Biochemist: The target is a RelE/ParE family toxin from a type II toxin-antitoxin system of Eubacteriales.

Target sequence: MKLRYTPEARADVREMLEYIRETLKNPLAANRIAARLLESCSRLKDQPLMGATLAEKVGRETDLRYLISGKHIVFYRVEDDAVSVIRILDGRTNYMRVLFHEQN

Starting nanobody, numbered sequentially: QVQLVESGGGLVQPGGSLRLSCAASGFTFSEAFMNWYRQVPGQGLEWVTSILPFGITDYADSVKGRFTVSRDNPKSTVSLQMNSLKPEDTGVYYCMALTYRGRIEDHWGQGTQVTVSS

A model of the two together, with the target as the first chain:
């Protein structure tokens, strides 16, 4: 299958790199963390169902799946011809609000 | 066998420009996380810039606005356009690929010397 990144997912990757670089003060370590996450995403081309279903995790109707890489969660959708990475968010945050655009 | 070969270094006046190139082989280039580092005499290895598989770039603060990284996936090359060069940009520039072979691996070129001096 093809692998696609939404514009929002691309921005998420940039923000992740910037945050890790600032926090660790070690660009090599930051780059290795990002590379590990991107490699996990790359495996979705051949194993699109390797992540868990989000609907079961949150008890709501959604077709999203997720996989965990370190402190981040990759949210993705299996489409007819592709896997689309929708968001890459810090798992310690209120990612449900970001992901579903909920008000509170 | 993974190989990275840098080229394009040299001696240049302050304010000048150079274009570095990195020819890659032995891995799936289009999926690799590609990087430039530099070794400045008397200092440690310094990260300069990165370019991700889908084209996102990031730069060290010291080079933002002066350096531009690019990749040509069909030719398996990464380029670094360096403008407005300063003496503090002097060093050995290394191309580095982060690849996956059961674990994340670093692959380094041998480096190319850049000297910025009057």

Structural biologist: All structures and binding effects here are computed estimates, with no experimental test behind them.

Biochemist: What comes of the first swap, Leu98Met in the binder's CDR3?

Structural biologist: Leu98 rests against target Asn31, Arg32 and Ala35. Predicted affinity is essentially unchanged, so the starting design remains the parent sequence. Methionine keeps the Asn31 and Arg32 contacts, which suggests that either hydrophobic side chain serves.

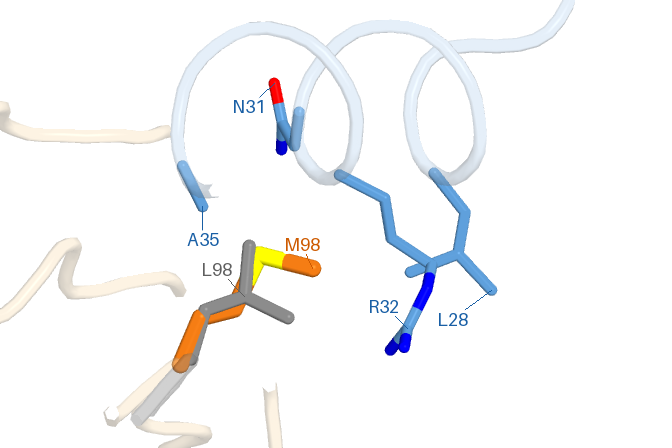
Leu98Met, with the old side chain gray, the new one orange, and target Leu28, Asn31, Arg32 and Ala35 blue. These views use one predicted model apiece and draw its polar contacts as dashes; the text goes by what most predictions agree on, which may be fewer bonds.

Biochemist: And a round combining Phe54Tyr, Tyr100Thr and Asp106Tyr?

Structural biologist: In CDR2, Phe54 contacts target Tyr5, Arg10, Val13 and Leu38. In CDR3, Tyr100 meets target Glu39, and Asp106 forms a salt bridge with target Arg32. The modelled interaction gets stronger, and all three swaps enter the parent sequence. Tyr54 packs only against target Tyr5 and Thr100 just grazes the surface, while Tyr106 lies against target Leu28 and hydrogen-bonds to Arg32. That added packing may help, but no swap can be credited alone.

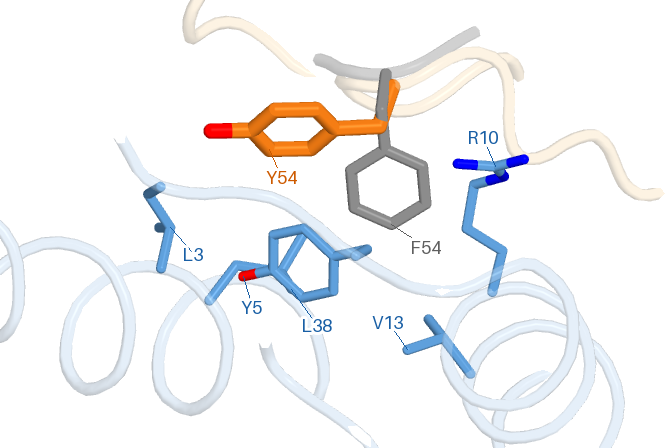
Phe54Tyr beside target Tyr5, Arg10, Val13 and Leu38.

Biochemist: What about Tyr54Lys?

Structural biologist: The binder's ring sits against target Tyr5. With lysine, predicted affinity is far lower. No reliable binding pose emerges, perhaps because a flexible cation near target Arg10 is a poor substitute for an aromatic ring.

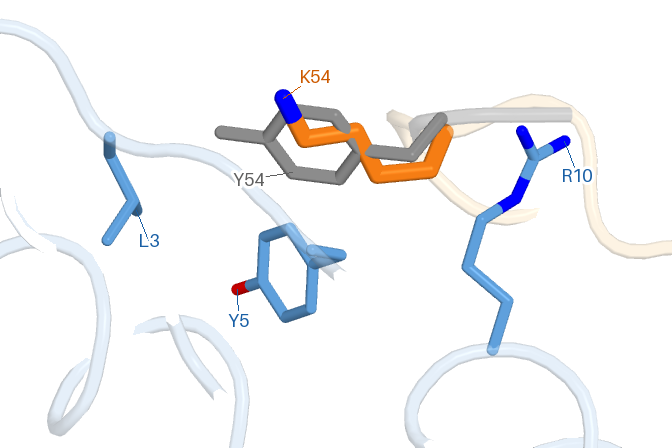
Tyr54Lys with target Leu3, Tyr5 and Arg10.

Biochemist: How does Phe33Leu fare in CDR1?

Structural biologist: Phe33 covers Asn31, Ala34, Ala35 and Leu38 on a target helix. The modelled interaction holds about steady, and the parent sequence stays. Leucine reaches only Asn31 and Ala35, but binder Pro53 picks up Leu38, possibly compensating.

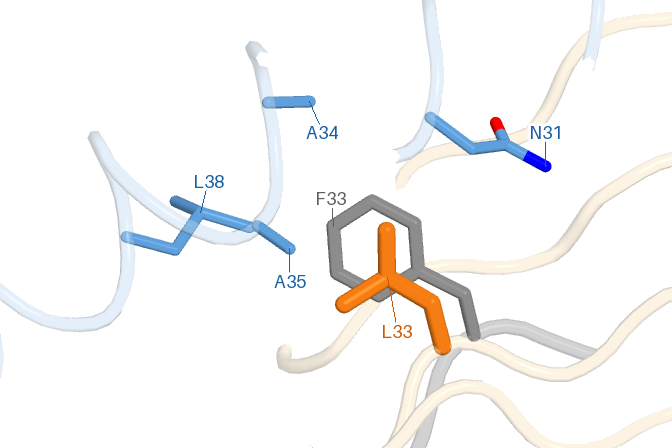
Phe33Leu facing target Asn31, Ala34, Ala35 and Leu38.

Biochemist: And Ser50Leu in CDR2?

Structural biologist: Ser50 hydrogen-bonds to target Asn31. Predicted affinity comes out lower. Leucine packs against target Leu17 and Asn31 but cannot make that bond, so Asn31 seems to prefer a small polar partner here.

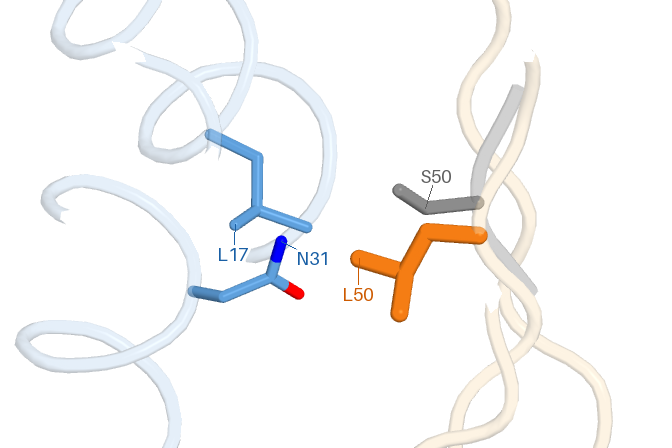
Ser50Leu near target Leu17 and Asn31.

Biochemist: What does Arg101Pro do?

Structural biologist: This CDR3 arginine has no consistent contact with the target. The swap strengthens the modelled interaction and is carried forward. Pro101 settles against target Glu39, the backbone of binder Gly102 hydrogen-bonds to that glutamate, and binder Tyr106 adds packing against target Arg32. Proline may hold the loop in a suitable shape.

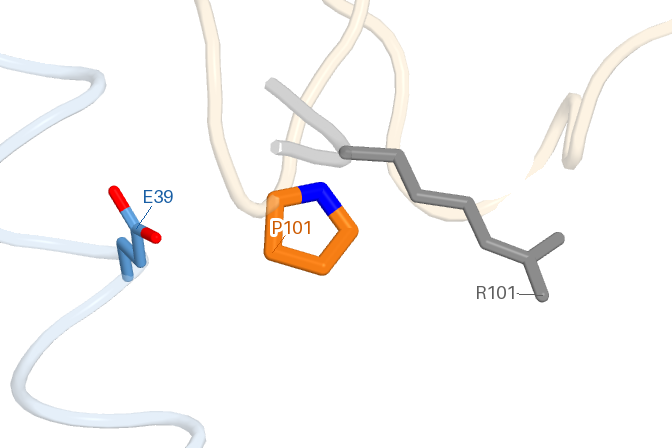
Arg101Pro next to target Glu39.

Biochemist: What about Leu98Met on this parent sequence?

Structural biologist: Leu98 now packs only against target Asn31. This time predicted affinity is higher, and the swap is kept. Methionine also reaches target Arg32, while binder Tyr106 gives up its packing there. The same swap was neutral earlier, so its value apparently depends on the changes made since.

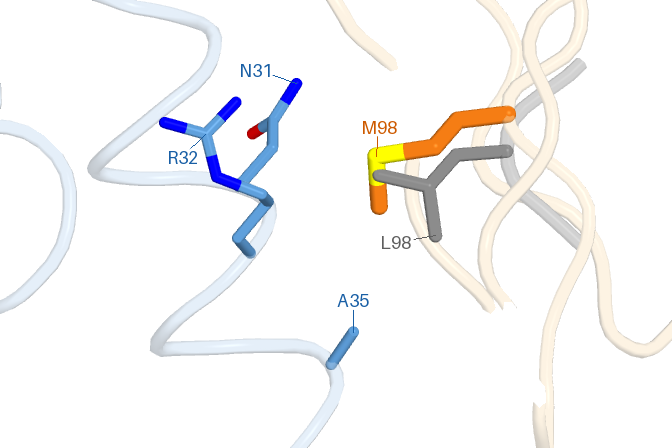
Leu98Met with target Asn31, Arg32 and Ala35.

Biochemist: How do Phe33Glu, Asp58Tyr and Tyr106Thr do together?

Structural biologist: Phe33 covers the target helix, and Tyr106 engages target Leu28 and Arg32. Asp58, in CDR2, touches target Leu17 and pairs with Arg21, close to the like-charged Glu18. The modelled interaction gets much weaker, and the binder has no dependable placement. Burying a charge, losing a salt bridge or removing aromatic packing could each contribute.

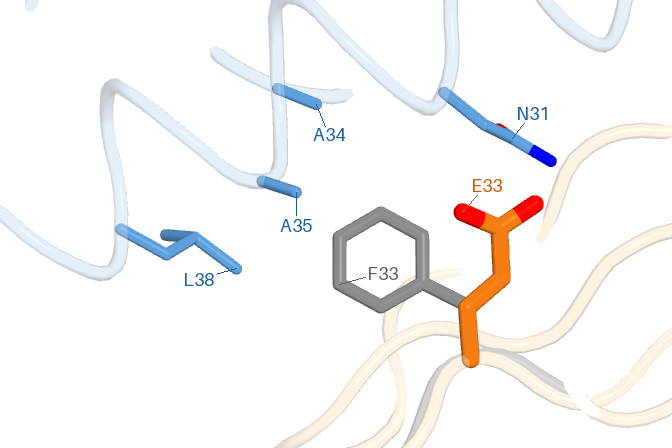
Phe33Glu laid onto the earlier design's pose, with target Asn31, Ala34, Ala35 and Leu38.

Biochemist: And Tyr54Phe with Thr100Ala and Glu105Thr?

Structural biologist: Tyr54 meets target Tyr5, Thr100 brushes target Ala35, and Glu105 in CDR3 has no lasting contact. Predicted affinity is much lower. Yet Phe54 regains target Arg10, Val13 and Leu38, and Ala100 meets target Glu39. Binder Pro53 and Ile104 lose their packing against target Leu38 and Arg32 respectively, but the contacts don't clearly explain so large a drop.

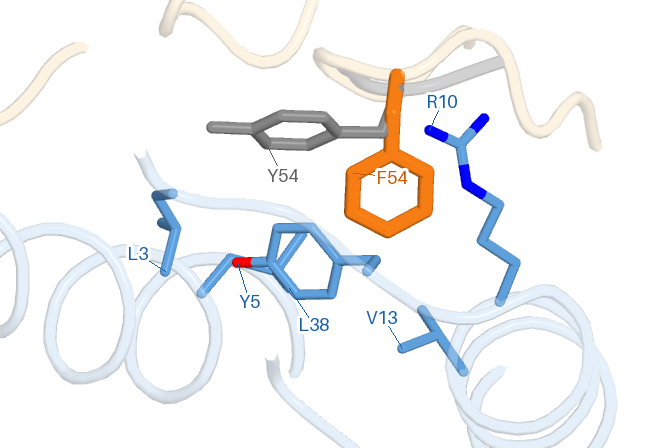
Tyr54Phe among target Tyr5, Arg10, Val13 and Leu38.

Biochemist: What happens with Pro101Asp, Gly102Asp and Tyr106Phe?

Structural biologist: Pro101 leans on target Glu39, Gly102 skims it, and Tyr106 holds target Leu28 and Arg32. The modelled interaction weakens. The binder adopts a different pose, with Phe106 against target Leu38 and neither aspartate steadily engaged. Repulsion from Glu39 is plausible, though the loss of the proline or the tyrosine hydroxyl could also matter.

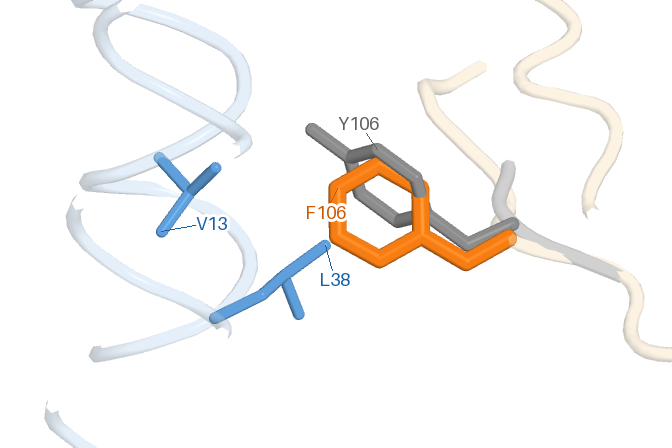
Tyr106Phe with target Val13 and Leu38, the old binder laid onto the new pose.

Biochemist: What about Tyr54Trp?

Structural biologist: This replaces the ring lying against target Tyr5. Predicted affinity ends up far lower, with no trustworthy pose. Phenylalanine and tyrosine can both dock here, so the larger indole may not fit.

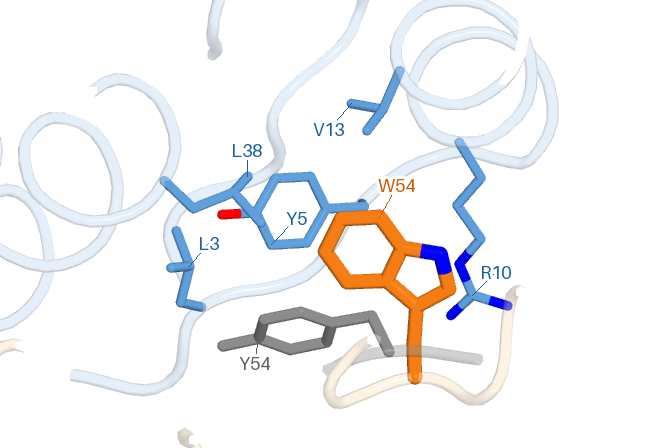
Tyr54Trp beside target Tyr5, Arg10, Val13 and Leu38.

Biochemist: And Phe33Val?

Structural biologist: Phe33 spans the target helix from Asn31 to Leu38. Valine makes the modelled interaction much weaker. It retains only target Ala35, and is probably too short to cover a patch that leucine still partly covered.

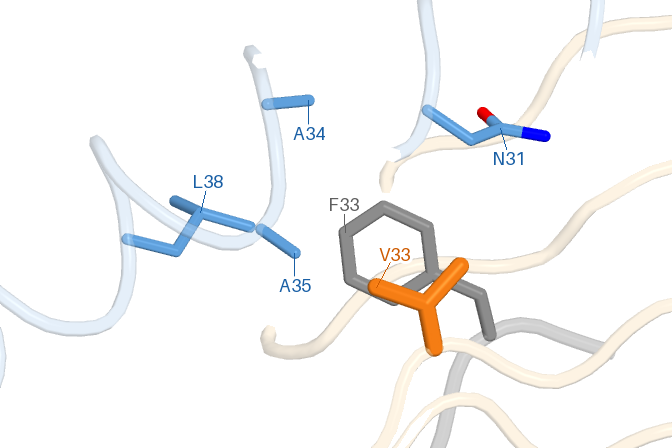
Phe33Val opposite target Asn31, Ala34, Ala35 and Leu38.

Biochemist: How does Ile56Val turn out?

Structural biologist: Ile56, in CDR2, nestles against target Arg10, Val13 and Arg14. Predicted affinity is far lower after the swap. Valine touches the same residues, so the contacts don't explain it, although one less carbon might loosen the fit.

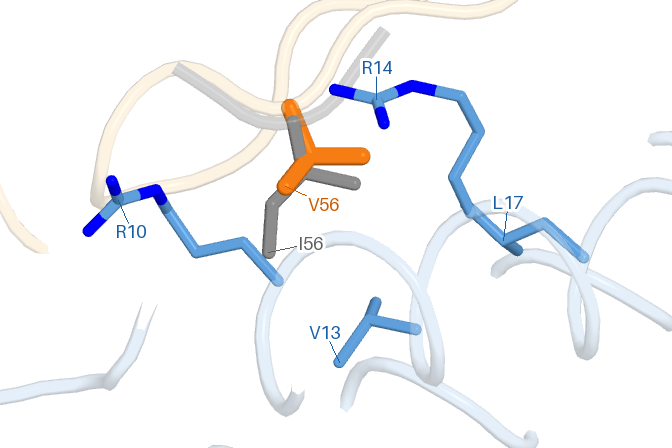
Ile56Val with target Arg10, Val13, Arg14 and Leu17.

Biochemist: What if Ile56Val comes with Asn35Lys and Thr57Asn?

Structural biologist: Ile56 has those same contacts, Thr57 grazes target Arg14, and Asn35 in CDR1 hydrogen-bonds to target Asn31. The modelled interaction is much weaker, and no convincing pose appears. Lysine may disrupt the bonding to Asn31, but valine alone is already costly.

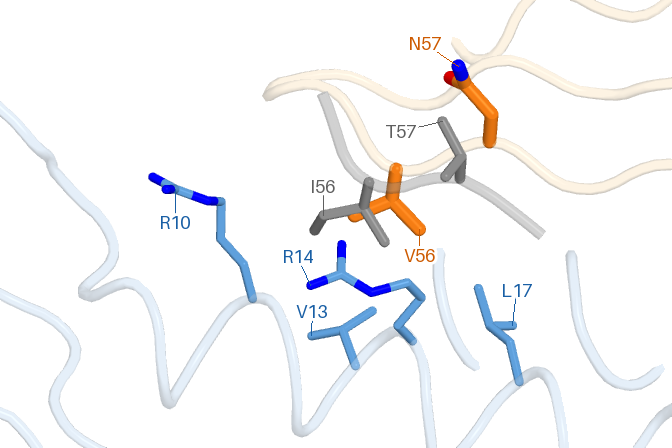
Ile56Val and Thr57Asn near target Arg10, Val13, Arg14 and Leu17.

Biochemist: And a round with Phe33Trp, Asp58Trp and Pro101Gly?

Structural biologist: Phe33 lies on the target helix, Asp58 pairs with target Arg21, and Pro101 meets target Glu39. Together the swaps leave predicted affinity far lower and the pose uncertain. Crowding, the lost salt bridge and a floppier loop are all possible causes.

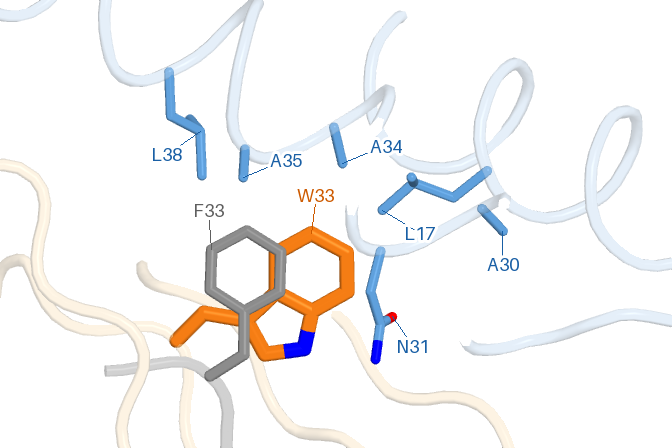
Phe33Trp with target Leu17, Ala30, Asn31, Ala34, Ala35 and Leu38.

Biochemist: What does Phe33Trp do by itself?

Structural biologist: Only the ring over target Asn31, Ala34, Ala35 and Leu38 changes. The modelled interaction again gets much weaker, without a credible pose. Tryptophan is probably too bulky for this site.

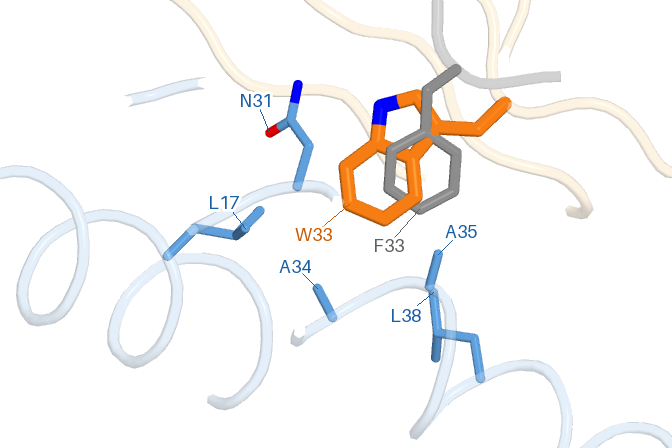
Phe33Trp beside target Leu17, Asn31, Ala34, Ala35 and Leu38.

Biochemist: How about Phe33Leu, Ile56Thr and Tyr106Glu?

Structural biologist: Phe33 covers that same patch, Ile56 meets target Arg10, Val13 and Arg14, and Tyr106 engages target Leu28 and Arg32. Predicted affinity is much lower. Leu33 only skims the helix, Thr56 keeps just Arg14, and Glu106 finds no steady partner. Leucine was tolerated on an earlier parent sequence, which casts suspicion on the two polar swaps without isolating either.

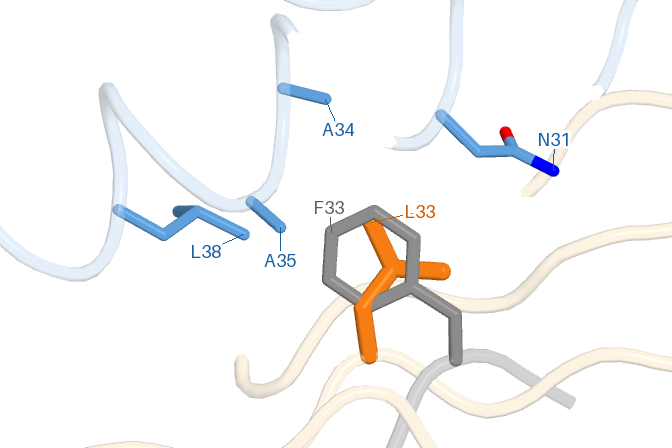
Phe33Leu with target Asn31, Ala34, Ala35 and Leu38.

Biochemist: Which design is best overall?

Structural biologist: The one carrying Phe54Tyr, Leu98Met, Tyr100Thr, Arg101Pro and Asp106Tyr. Its predicted affinity is far higher than the starting design's, and its interface is modelled with confidence.

Final sequence: QVQLVESGGGLVQPGGSLRLSCAASGFTFSEAFMNWYRQVPGQGLEWVTSILPYGITDYADSVKGRFTVSRDNPKSTVSLQMNSLKPEDTGVYYCMAMTTPGRIEYHWGQGTQVTVSS

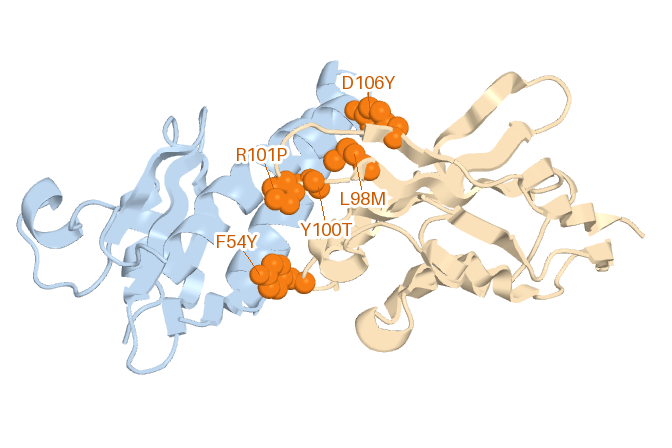
The final complex, with the target pale blue, the binder pale orange and side chains that differ from the start as orange spheres.

Biochemist: So what does this target want from a binder?

Structural biologist: The predictions favor closely sized hydrophobic side chains across its largely helical face. On the binder, that means phenylalanine at 33, with leucine tolerated in one setting, isoleucine at 56, and tyrosine at 54 against target Tyr5. Framework Trp47 adds packing against target Arg21 and Pro27.

They also favor small polar partners for target Asn31, supplied by binder Ser50 and Asn35, and the best design retains binder Asp58 opposite target Arg21. In CDR3, the preferred arrangement puts Met98 against target Asn31 and Arg32, Pro101 against target Glu39, and Tyr106 against target Leu28 and Arg32.

The swaps predicted to cost affinity on their own are valine or tryptophan at 33, leucine at 50, lysine or tryptophan at 54, and valine at 56. New acidic residues at 33, 101, 102 or 106, lysine at 35 and aromatics at 58 also look unfavorable, though that evidence comes only from combined swaps.